A nanobody against an archaeal CBS domain-containing protein

The starting design is a nanobody that brings all three CDRs against a CBS domain-containing protein from Archaea. Structures and binding effects alike are computed, not measured, and may be mistaken.

Target sequence: MEIVLEDKKVKDVMTVEVISVNISHPISKVISILSTRDVSGVVVVDNVGDVVGIISAMDIFKLFDGDKKVKLNYYAEDVMTPYTITIMPGADLYEAGRLMLENGIHRLVVTESPLRKRPIGIISSTDIIKEIKNLI

Starting nanobody: QVQLVETGGGLVQAGGSLRLSCATSGFTFRLNWYGWYRQAPGKERELVASIINAFFKFYADSVKGRFTISRDNAKNTISLEMNSLKPDDTAVYYCNIKRLLNPDYENWGQGTQVTVSS

The two are predicted to dock like this:
Amino acid sequence: MEIVLEDKKVKDVMTVEVISVNISHPISKVISILSTRDVSGVVVVDNVGDVVGIISAMDIFKLFDGDKKVKLNYYAEDVMTPYTITIMPGADLYEAGRLMLENGIHRLVVTESPLRKRPIGIISSTDIIKEIKNLI
Amino acid sequence: QVQLVETGGGLVQAGGSLRLSCATSGFTFRLNWYGWYRQAPGKERELVASIINAFFKFYADSVKGRFTISRDNAKNTISLEMNSLKPDDTAVYYCNIKRLLNPDYENWGQGTQVTVSS
Repeated sequence: MEIVLEDKKVKDVMTVEVISVNISHPISKVISILSTRDVSGVVVVDNVGDVVGIISAMDIFKLFDGDKKVKLNYYAEDVMTPYTITIMPGADLYEAGRLMLENGIHRLVVTESPLRKRPIGIISSTDIIKEIKNLI
Repeated sequence: QVQLVETGGGLVQAGGSLRLSCATSGFTFRLNWYGWYRQAPGKERELVASIINAFFKFYADSVKGRFTISRDNAKNTISLEMNSLKPDDTAVYYCNIKRLLNPDYENWGQGTQVTVSS
């Protein structure tokens, strides 16, 4: 038995509602978003709206550095995982899965174009796995 | 217009310490990879350490545990604390900047000599 992933596009599977913060927003805003919205990560954008990184719960746990106190005097850019790896909405799920594997990451920000890195979606490894299940 | 100026080099005995500093100007300090590279005579320039934010740093295996890279946003400076120095650390050390979203946009300082005597 084999399935065909190359006919499925990132845009067909991705989460379209992207929640983002600016590089200068306080980390407390990111924590609030992660705690109240059903999202696995918050996209970080620069002043023109281009993706520069992402913050997940694991990124927040970097603040657990010693004292059993959580210091919150950081901006989003200080804590984010910096991202230079994005994907186009027209790419197929096989390409998305390979890119995740090759770079050791579990999420890709979907951008409007290679030159304008405006976030239009997020695709995760779980999104791909769900589509694989739907095809078996 | 973009300027990177390294300071803090010098002669030190093996086992000693130095602190390099890179003063930056003429560009937006944020959203850049800052690196320290070194080049020994007759060798290729190599990455020693790089930093983009407080929690995302990389080190060459040869310097892990001995060198610490840091950045000071208020002073627009990047530092390299070098401890337990070895003769093999002898090189010209260069500060480097690459923009996060356009890494082909790259600038270098003039370099500072570090010499570690045995």

Numbering runs sequentially along each chain and follows no antibody scheme. The nanobody's CDR1 lies by the target's Ile23, Ser24 and Glu77. CDR2 spans helical residues around the target's Leu63 and Val79 and the following loop, with the binder's Asn53 hydrogen bonding to the backbone of target Glu77 and Met80. CDR3 covers the target's Val52, on a strand, and reaches its Pro82 and Thr84. Each design is built on, and compared with, the best so far, which I call the template.

The first replacement is Leu101Val in CDR3, where the leucine rests on the target's Val52. For binding, it is predicted to be neutral. The shorter valine only grazes Val52, which suggests that the leucine's contact is worth little. The template stays as it is.

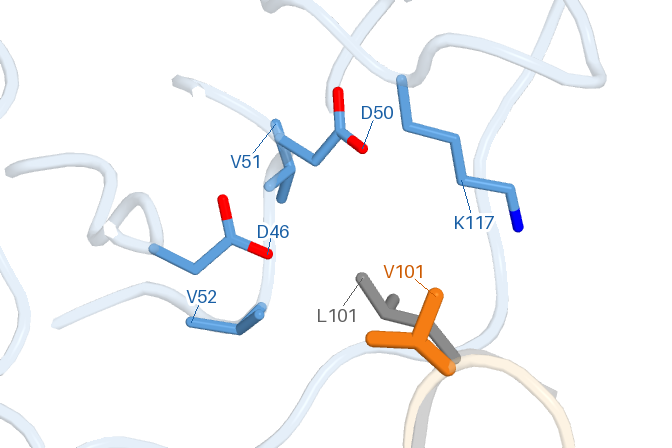
Leu101Val near target Asp46, Asp50 and Val52, with the old side chain gray, the new one orange and target residues blue, as in all the close-ups. Throughout, dashed lines are the polar contacts of just the one model drawn; only those that persist from model to model count as bonds in the text.

Phe56Ile alters a CDR2 ring that lies against the target's Thr81 and Pro82. Once it is introduced, the nanobody is expected to bind more weakly, and Phe56 is retained. No reliable binding mode emerges, but a flat aromatic face may cover this proline-containing loop better than a branched side chain can.

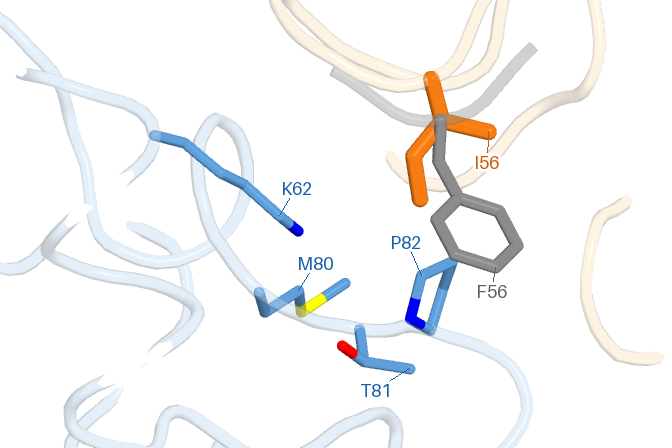
Phe56Ile with target Thr81 and Pro82.

Next door, Phe55Ile changes the residue that sits among the target's Lys62, Leu63, Tyr74 and Val79. This variant is modelled as about as effective a binder as the template. Isoleucine keeps these partners except Tyr74, which the binder's Ala54 picks up, along with packing and a backbone hydrogen bond to target Asp78. That adjustment may offset the lost ring. The template keeps Phe55.

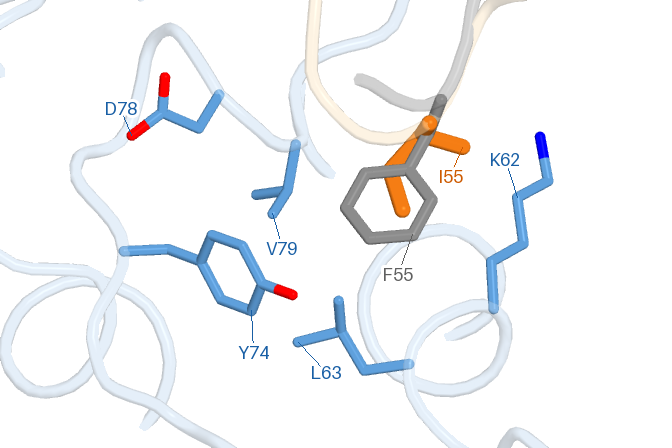
Phe55Ile among target Lys62, Leu63, Tyr74 and Val79.

Leu101Lys returns to the CDR3 leucine on the target's Val52. Against the template, it is predicted to leave the nanobody a better binder. Lysine still lies along Val52, but also packs against target Asp50 and forms salt bridges with Asp46 and Asp50, while the binder's Ala54 gains a backbone hydrogen bond to target Asp78. Lysine probably suits this spot because its hydrocarbon stem stands in for leucine and its charged tip reaches an acidic loop that neither leucine nor valine can satisfy. This becomes the template.

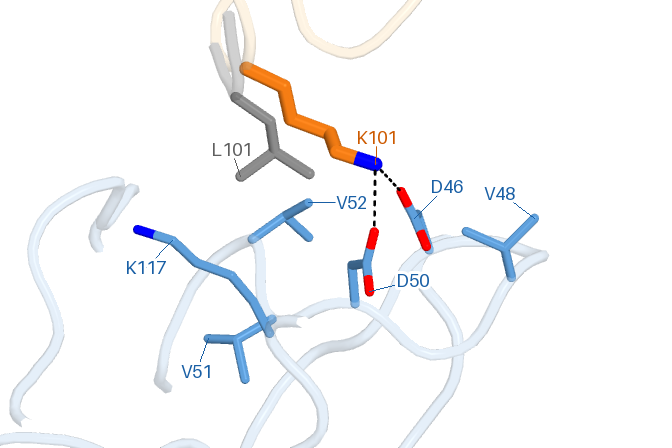
Leu101Lys with target Asp46, Asp50 and Val52.

Ala54Pro replaces the CDR2 alanine that now touches the target's Tyr74 and bonds through its backbone to Asp78. The computed effect on binding is beneficial. Proline packs against Asp78 but gives up both alanine contacts. In CDR1, Arg30 and Leu31 also lose some contacts with target Ile23 and Glu77. The contacts therefore do not explain the gain, though proline may stiffen CDR2 in a useful shape. Pro54 is carried forward.

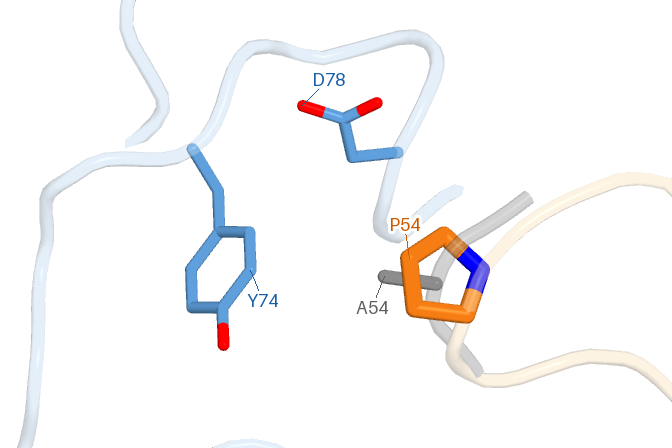
Ala54Pro beside target Tyr74 and Asp78.

Ile52Asn/Phe55Tyr/Leu100Pro changes all at once the binder's isoleucine on target Pro82, its phenylalanine in the Leu63 and Val79 patch, and its CDR3 leucine on target Val52 and Pro82. With these in place, the nanobody is predicted to become a far weaker binder, with no dependable placement on the target. Added polarity at hydrophobic contacts and a proline constraining CDR3 are both plausible causes, and they cannot be separated here. The template is unchanged.

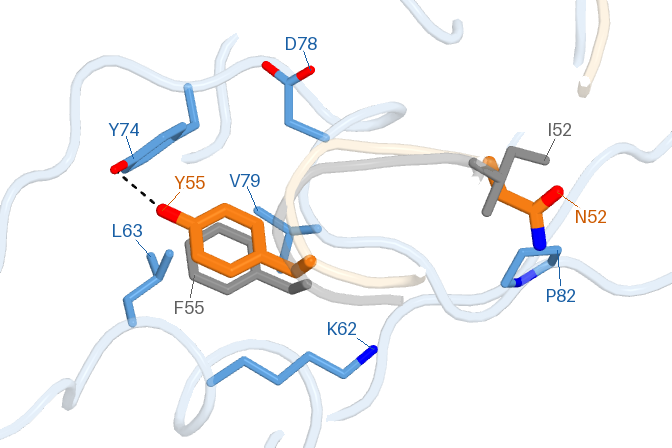
The Phe55Tyr and Ile52Asn replacements with target Leu63, Val79 and Pro82.

In Arg30Tyr/Leu31Trp/Phe55Gln, the original arginine touches target Ile23, hydrogen bonds to Ser24 and forms a salt bridge with Glu77. The binder's Leu31 lies on target Ile23 and Val52, and its Phe55 occupies the helical patch. This variant is expected to be a much weaker binder, and it is set aside. Its position on the target is uncertain. Bulky rings may crowd CDR1, or glutamine may be too polar for the patch, but no single replacement can be blamed.

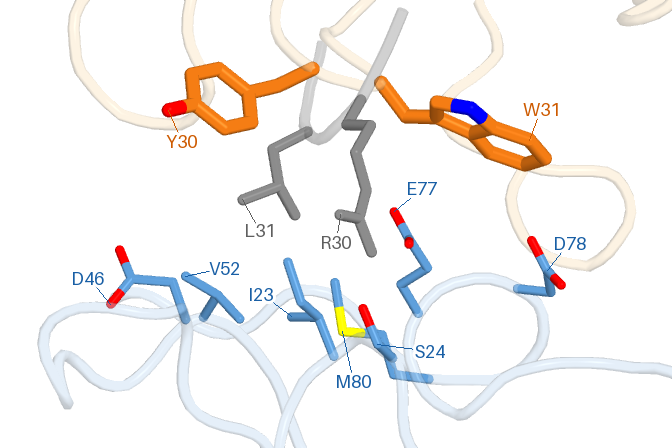
Arg30Tyr and Leu31Trp, laid onto the earlier design's pose, near target Ile23, Ser24, Val52 and Glu77.

Trp33Leu shrinks the CDR1 residue that leans on the target's Pro82. It is predicted to leave binding essentially unchanged. Leucine just brushes target Tyr83, which the binder's Ile52 and Leu100 now also contact, while Phe56 loses target Thr81 and Leu100 loses target Val52. These exchanges seem to balance, so the large indole looks dispensable. Still, the template keeps Trp33.

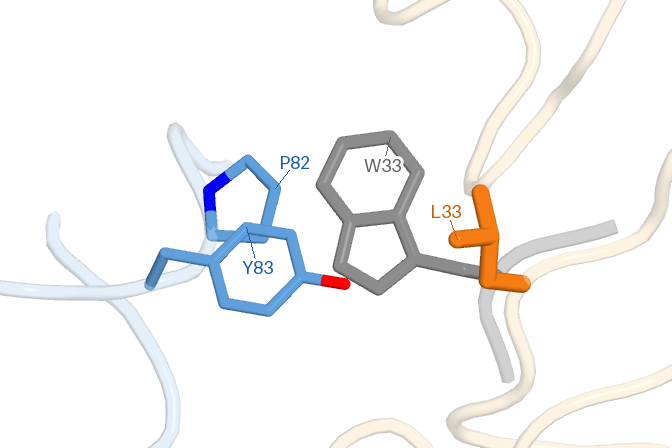
Trp33Leu beside target Pro82 and Tyr83.

Arg30Ser/Pro103Leu replaces the arginine that engages target Ile23, Ser24 and Glu77, together with a CDR3 proline that has no persistent target contact. For binding, the pair is computed to be severely detrimental, and it is not adopted. There is no trustworthy complex to inspect. Losing the salt bridge and loosening CDR3 could each contribute, but this design cannot tell them apart.

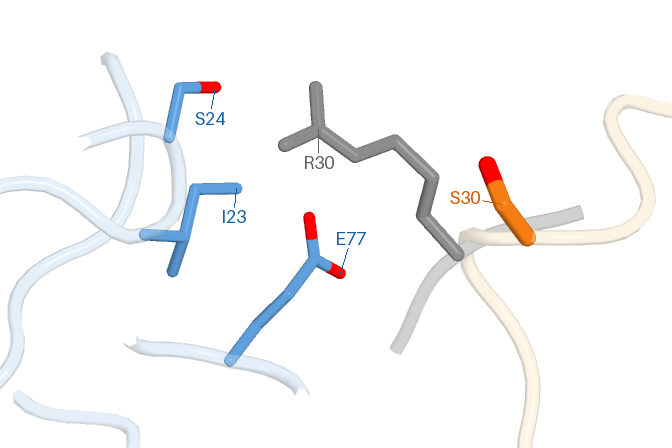
Arg30Ser, laid onto the earlier design's pose, with target Ile23, Ser24 and Glu77.

Trp33Phe/Leu100Val trims two binder residues that share the target's Pro82, the leucine also touching target Val52. Once both are introduced, the modelled nanobody binds more weakly. Phenylalanine stays on Pro82, while valine holds only Val52. Shrinking both may leave the proline too thinly covered in this setting, though neither replacement is tested alone. The template stands.

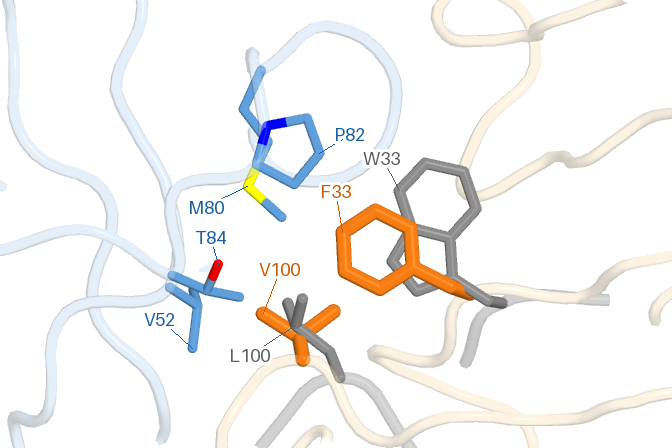
Leu100Val and Trp33Phe with target Val52, Pro82 and Thr84.

Arg30Ser now comes by itself, again removing the arginine from target Ile23, Ser24 and Glu77. The variant is predicted to bind about as well as the template, which keeps Arg30. Serine makes a hydrogen bond to Glu77, and that apparently suffices. The lost salt bridge alone thus cannot account for the result with Arg30Ser/Pro103Leu.

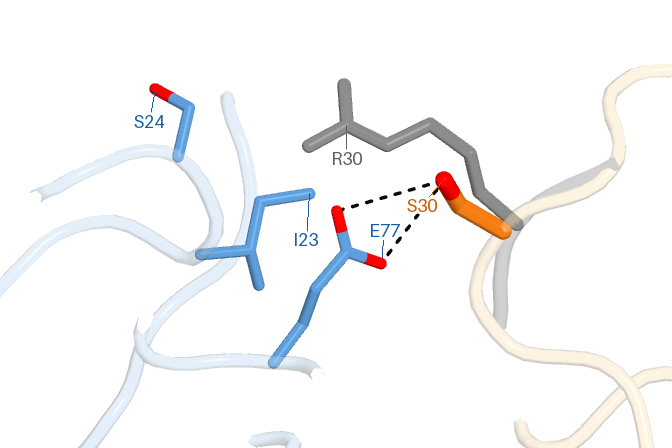
Arg30Ser near target Ile23, Ser24 and Glu77.

Trp33Ile/Pro54Asn/Phe55Tyr replaces the binder's tryptophan on target Pro82, its proline on Asp78 and its phenylalanine in the helical patch. The combination is expected to leave the nanobody a poorer binder. Ile33 makes no lasting contact, and Asn54 only skims target Tyr74 and Asp78. Tyr55 keeps Lys62 and Leu63 and hydrogen bonds to target Asp65, but loses Tyr74 and Val79, while the binder's Leu100 leaves target Val52. The new polar bond probably cannot repay so much lost packing. None of these replacements is kept.

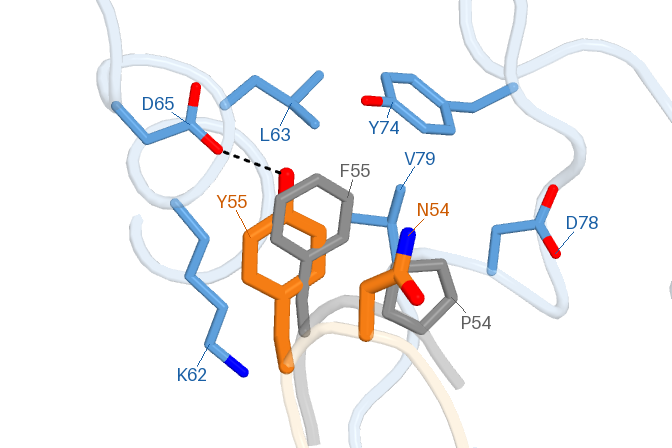
The Phe55Tyr and Pro54Asn replacements with target Lys62, Leu63, Asp65, Tyr74 and Asp78.

Trp33Phe/Ile52Phe/Phe58Glu changes two binder residues on the target's Pro82 and a CDR2 phenylalanine with no steady partner on the target. For binding, the set is predicted to be beneficial. Phe33 remains on Pro82, Phe52 covers both Pro82 and Met80, and the binder's Asn53 adds a hydrogen bond to the backbone of target Asp78. Glu58 stays clear of the target. Fuller coverage of the loop by Phe52 is an attractive explanation, but the credit belongs to the set, which forms the new template.

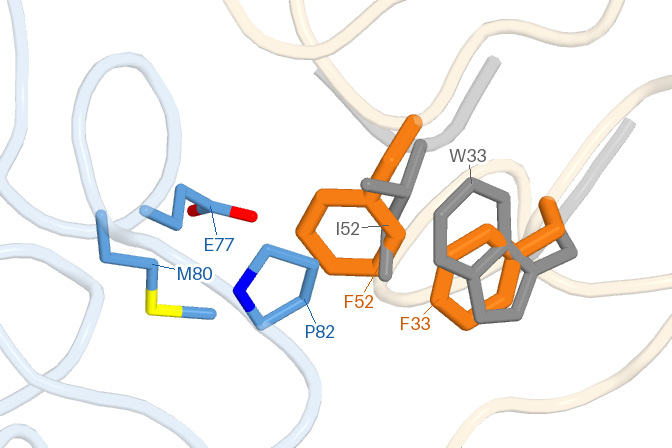
The Ile52Phe and Trp33Phe replacements with target Met80 and Pro82.

Leu100Val/Pro103Leu changes the CDR3 leucine on target Val52 and Pro82 and the proline that makes no regular contact. With the pair introduced, the nanobody is computed to become a tighter binder. Val100 holds only Val52, but Leu103 and the binder's Phe33 both reach target Thr84, and the Lys101 backbone hydrogen bonds to target Lys117. Each replacement appeared earlier in a design predicted to be weaker, so context evidently matters. Perhaps CDR3 can resettle now that Phe52 covers Pro82. Both join the template.

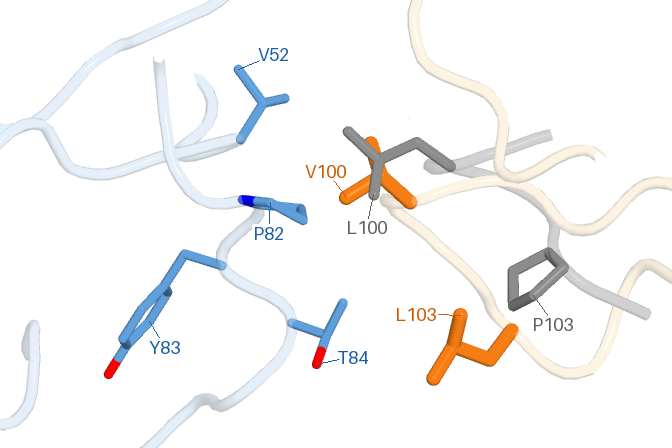
Leu100Val and Pro103Leu with target Val52, Pro82 and Thr84.

Arg30Asp/Phe52Gly replaces the arginine paired with target Glu77 and the ring lying over target Met80 and Pro82. This variant is predicted to be a far weaker binder, and no convincing complex is found. Aspartate would put a negative charge beside Glu77, and glycine would leave the loop uncovered. Either could be responsible, and the template is retained.

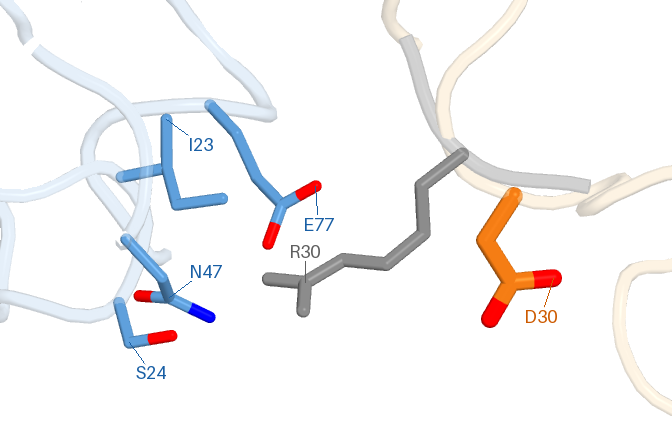
Arg30Asp, laid onto the earlier design's pose, near target Ile23, Ser24 and Glu77.

Phe52Met changes only the binder's ring on target Met80 and Pro82. Against the template, it is expected to leave a much poorer binder. Methionine reaches both residues, yet the binder's Phe33, Phe56 and Val100 lose target Thr84, Thr81 and Val52, respectively. The rigid ring seems to brace its neighbors in this template in a way that a flexible chain cannot. Phe52 stays.

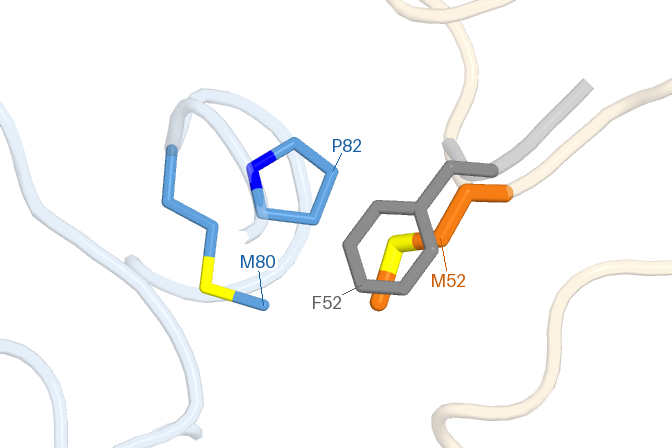
Phe52Met against target Met80 and Pro82.

Leu103Gly removes the CDR3 side chain resting on target Thr84. Its predicted effect on binding is strongly detrimental. Glycine makes no stable contact, the binder's Phe33 loses Thr84, and the Lys101 backbone bond to target Lys117 disappears. Leucine probably supports this arrangement of CDR3, and glycine may also make the loop floppier than either leucine or the original proline. Leu103 is retained.

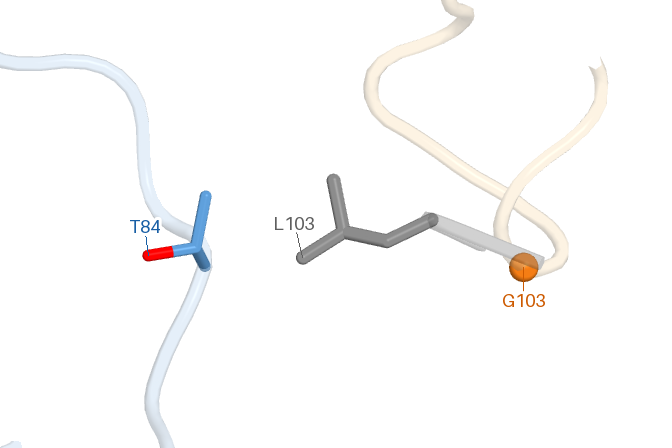
Leu103Gly beside target Thr84.

The best design overall is therefore the template carrying Trp33Phe/Ile52Phe/Ala54Pro/Phe58Glu/Leu100Val/Leu101Lys/Pro103Leu. It is predicted to bind far better than the starting nanobody, with a confidently modelled interface.

Its sequence: QVQLVETGGGLVQAGGSLRLSCATSGFTFRLNFYGWYRQAPGKERELVASIFNPFFKEYADSVKGRFTISRDNAKNTISLEMNSLKPDDTAVYYCNIKRVKNLDYENWGQGTQVTVSS

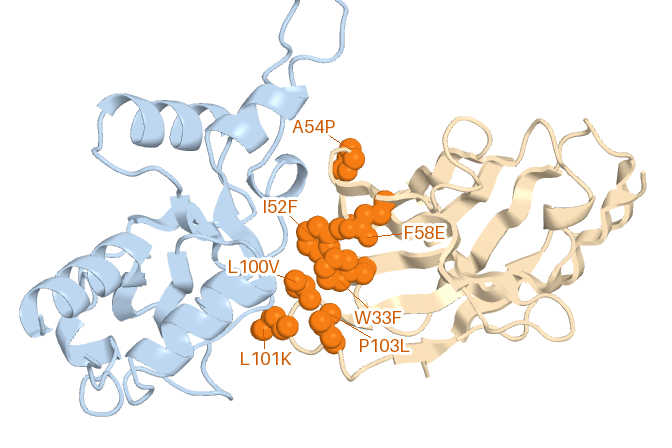
The whole final complex, with the target pale blue, the binder pale orange and the side chains that differ from the start as orange spheres.

For this target, the predictions favor aromatic cover over the loop from Met80 to Thr84, supplied by the binder's Phe52 and Phe56 with Phe33 alongside. In CDR3, they favor lysine at 101 to reach the target's Asp46 and Asp50, and valine at 100 with leucine at 103 to cover target Val52 and Thr84, at least once Phe52 is present. Proline is preferred to alanine at binder position 54, and position 55 suits a hydrophobic side chain, either phenylalanine or isoleucine. The binder's Leu31 and Asn53 keep their packing and backbone bonds, though neither is varied alone. Position 30 accepts arginine or serine, each able to donate a hydrogen bond to target Glu77.

The predictions argue against isoleucine at binder position 56 and, in the best design, against methionine at 52 or glycine at 103. Polar side chains at 52 and 55, and aspartate or bulky rings at 30 and 31, also look unfavorable, but that evidence comes only from combined replacements. Since Arg30Ser is neutral alone yet belongs to a much weaker predicted binder when paired with Pro103Leu, each replacement needs judging in the design that will carry it.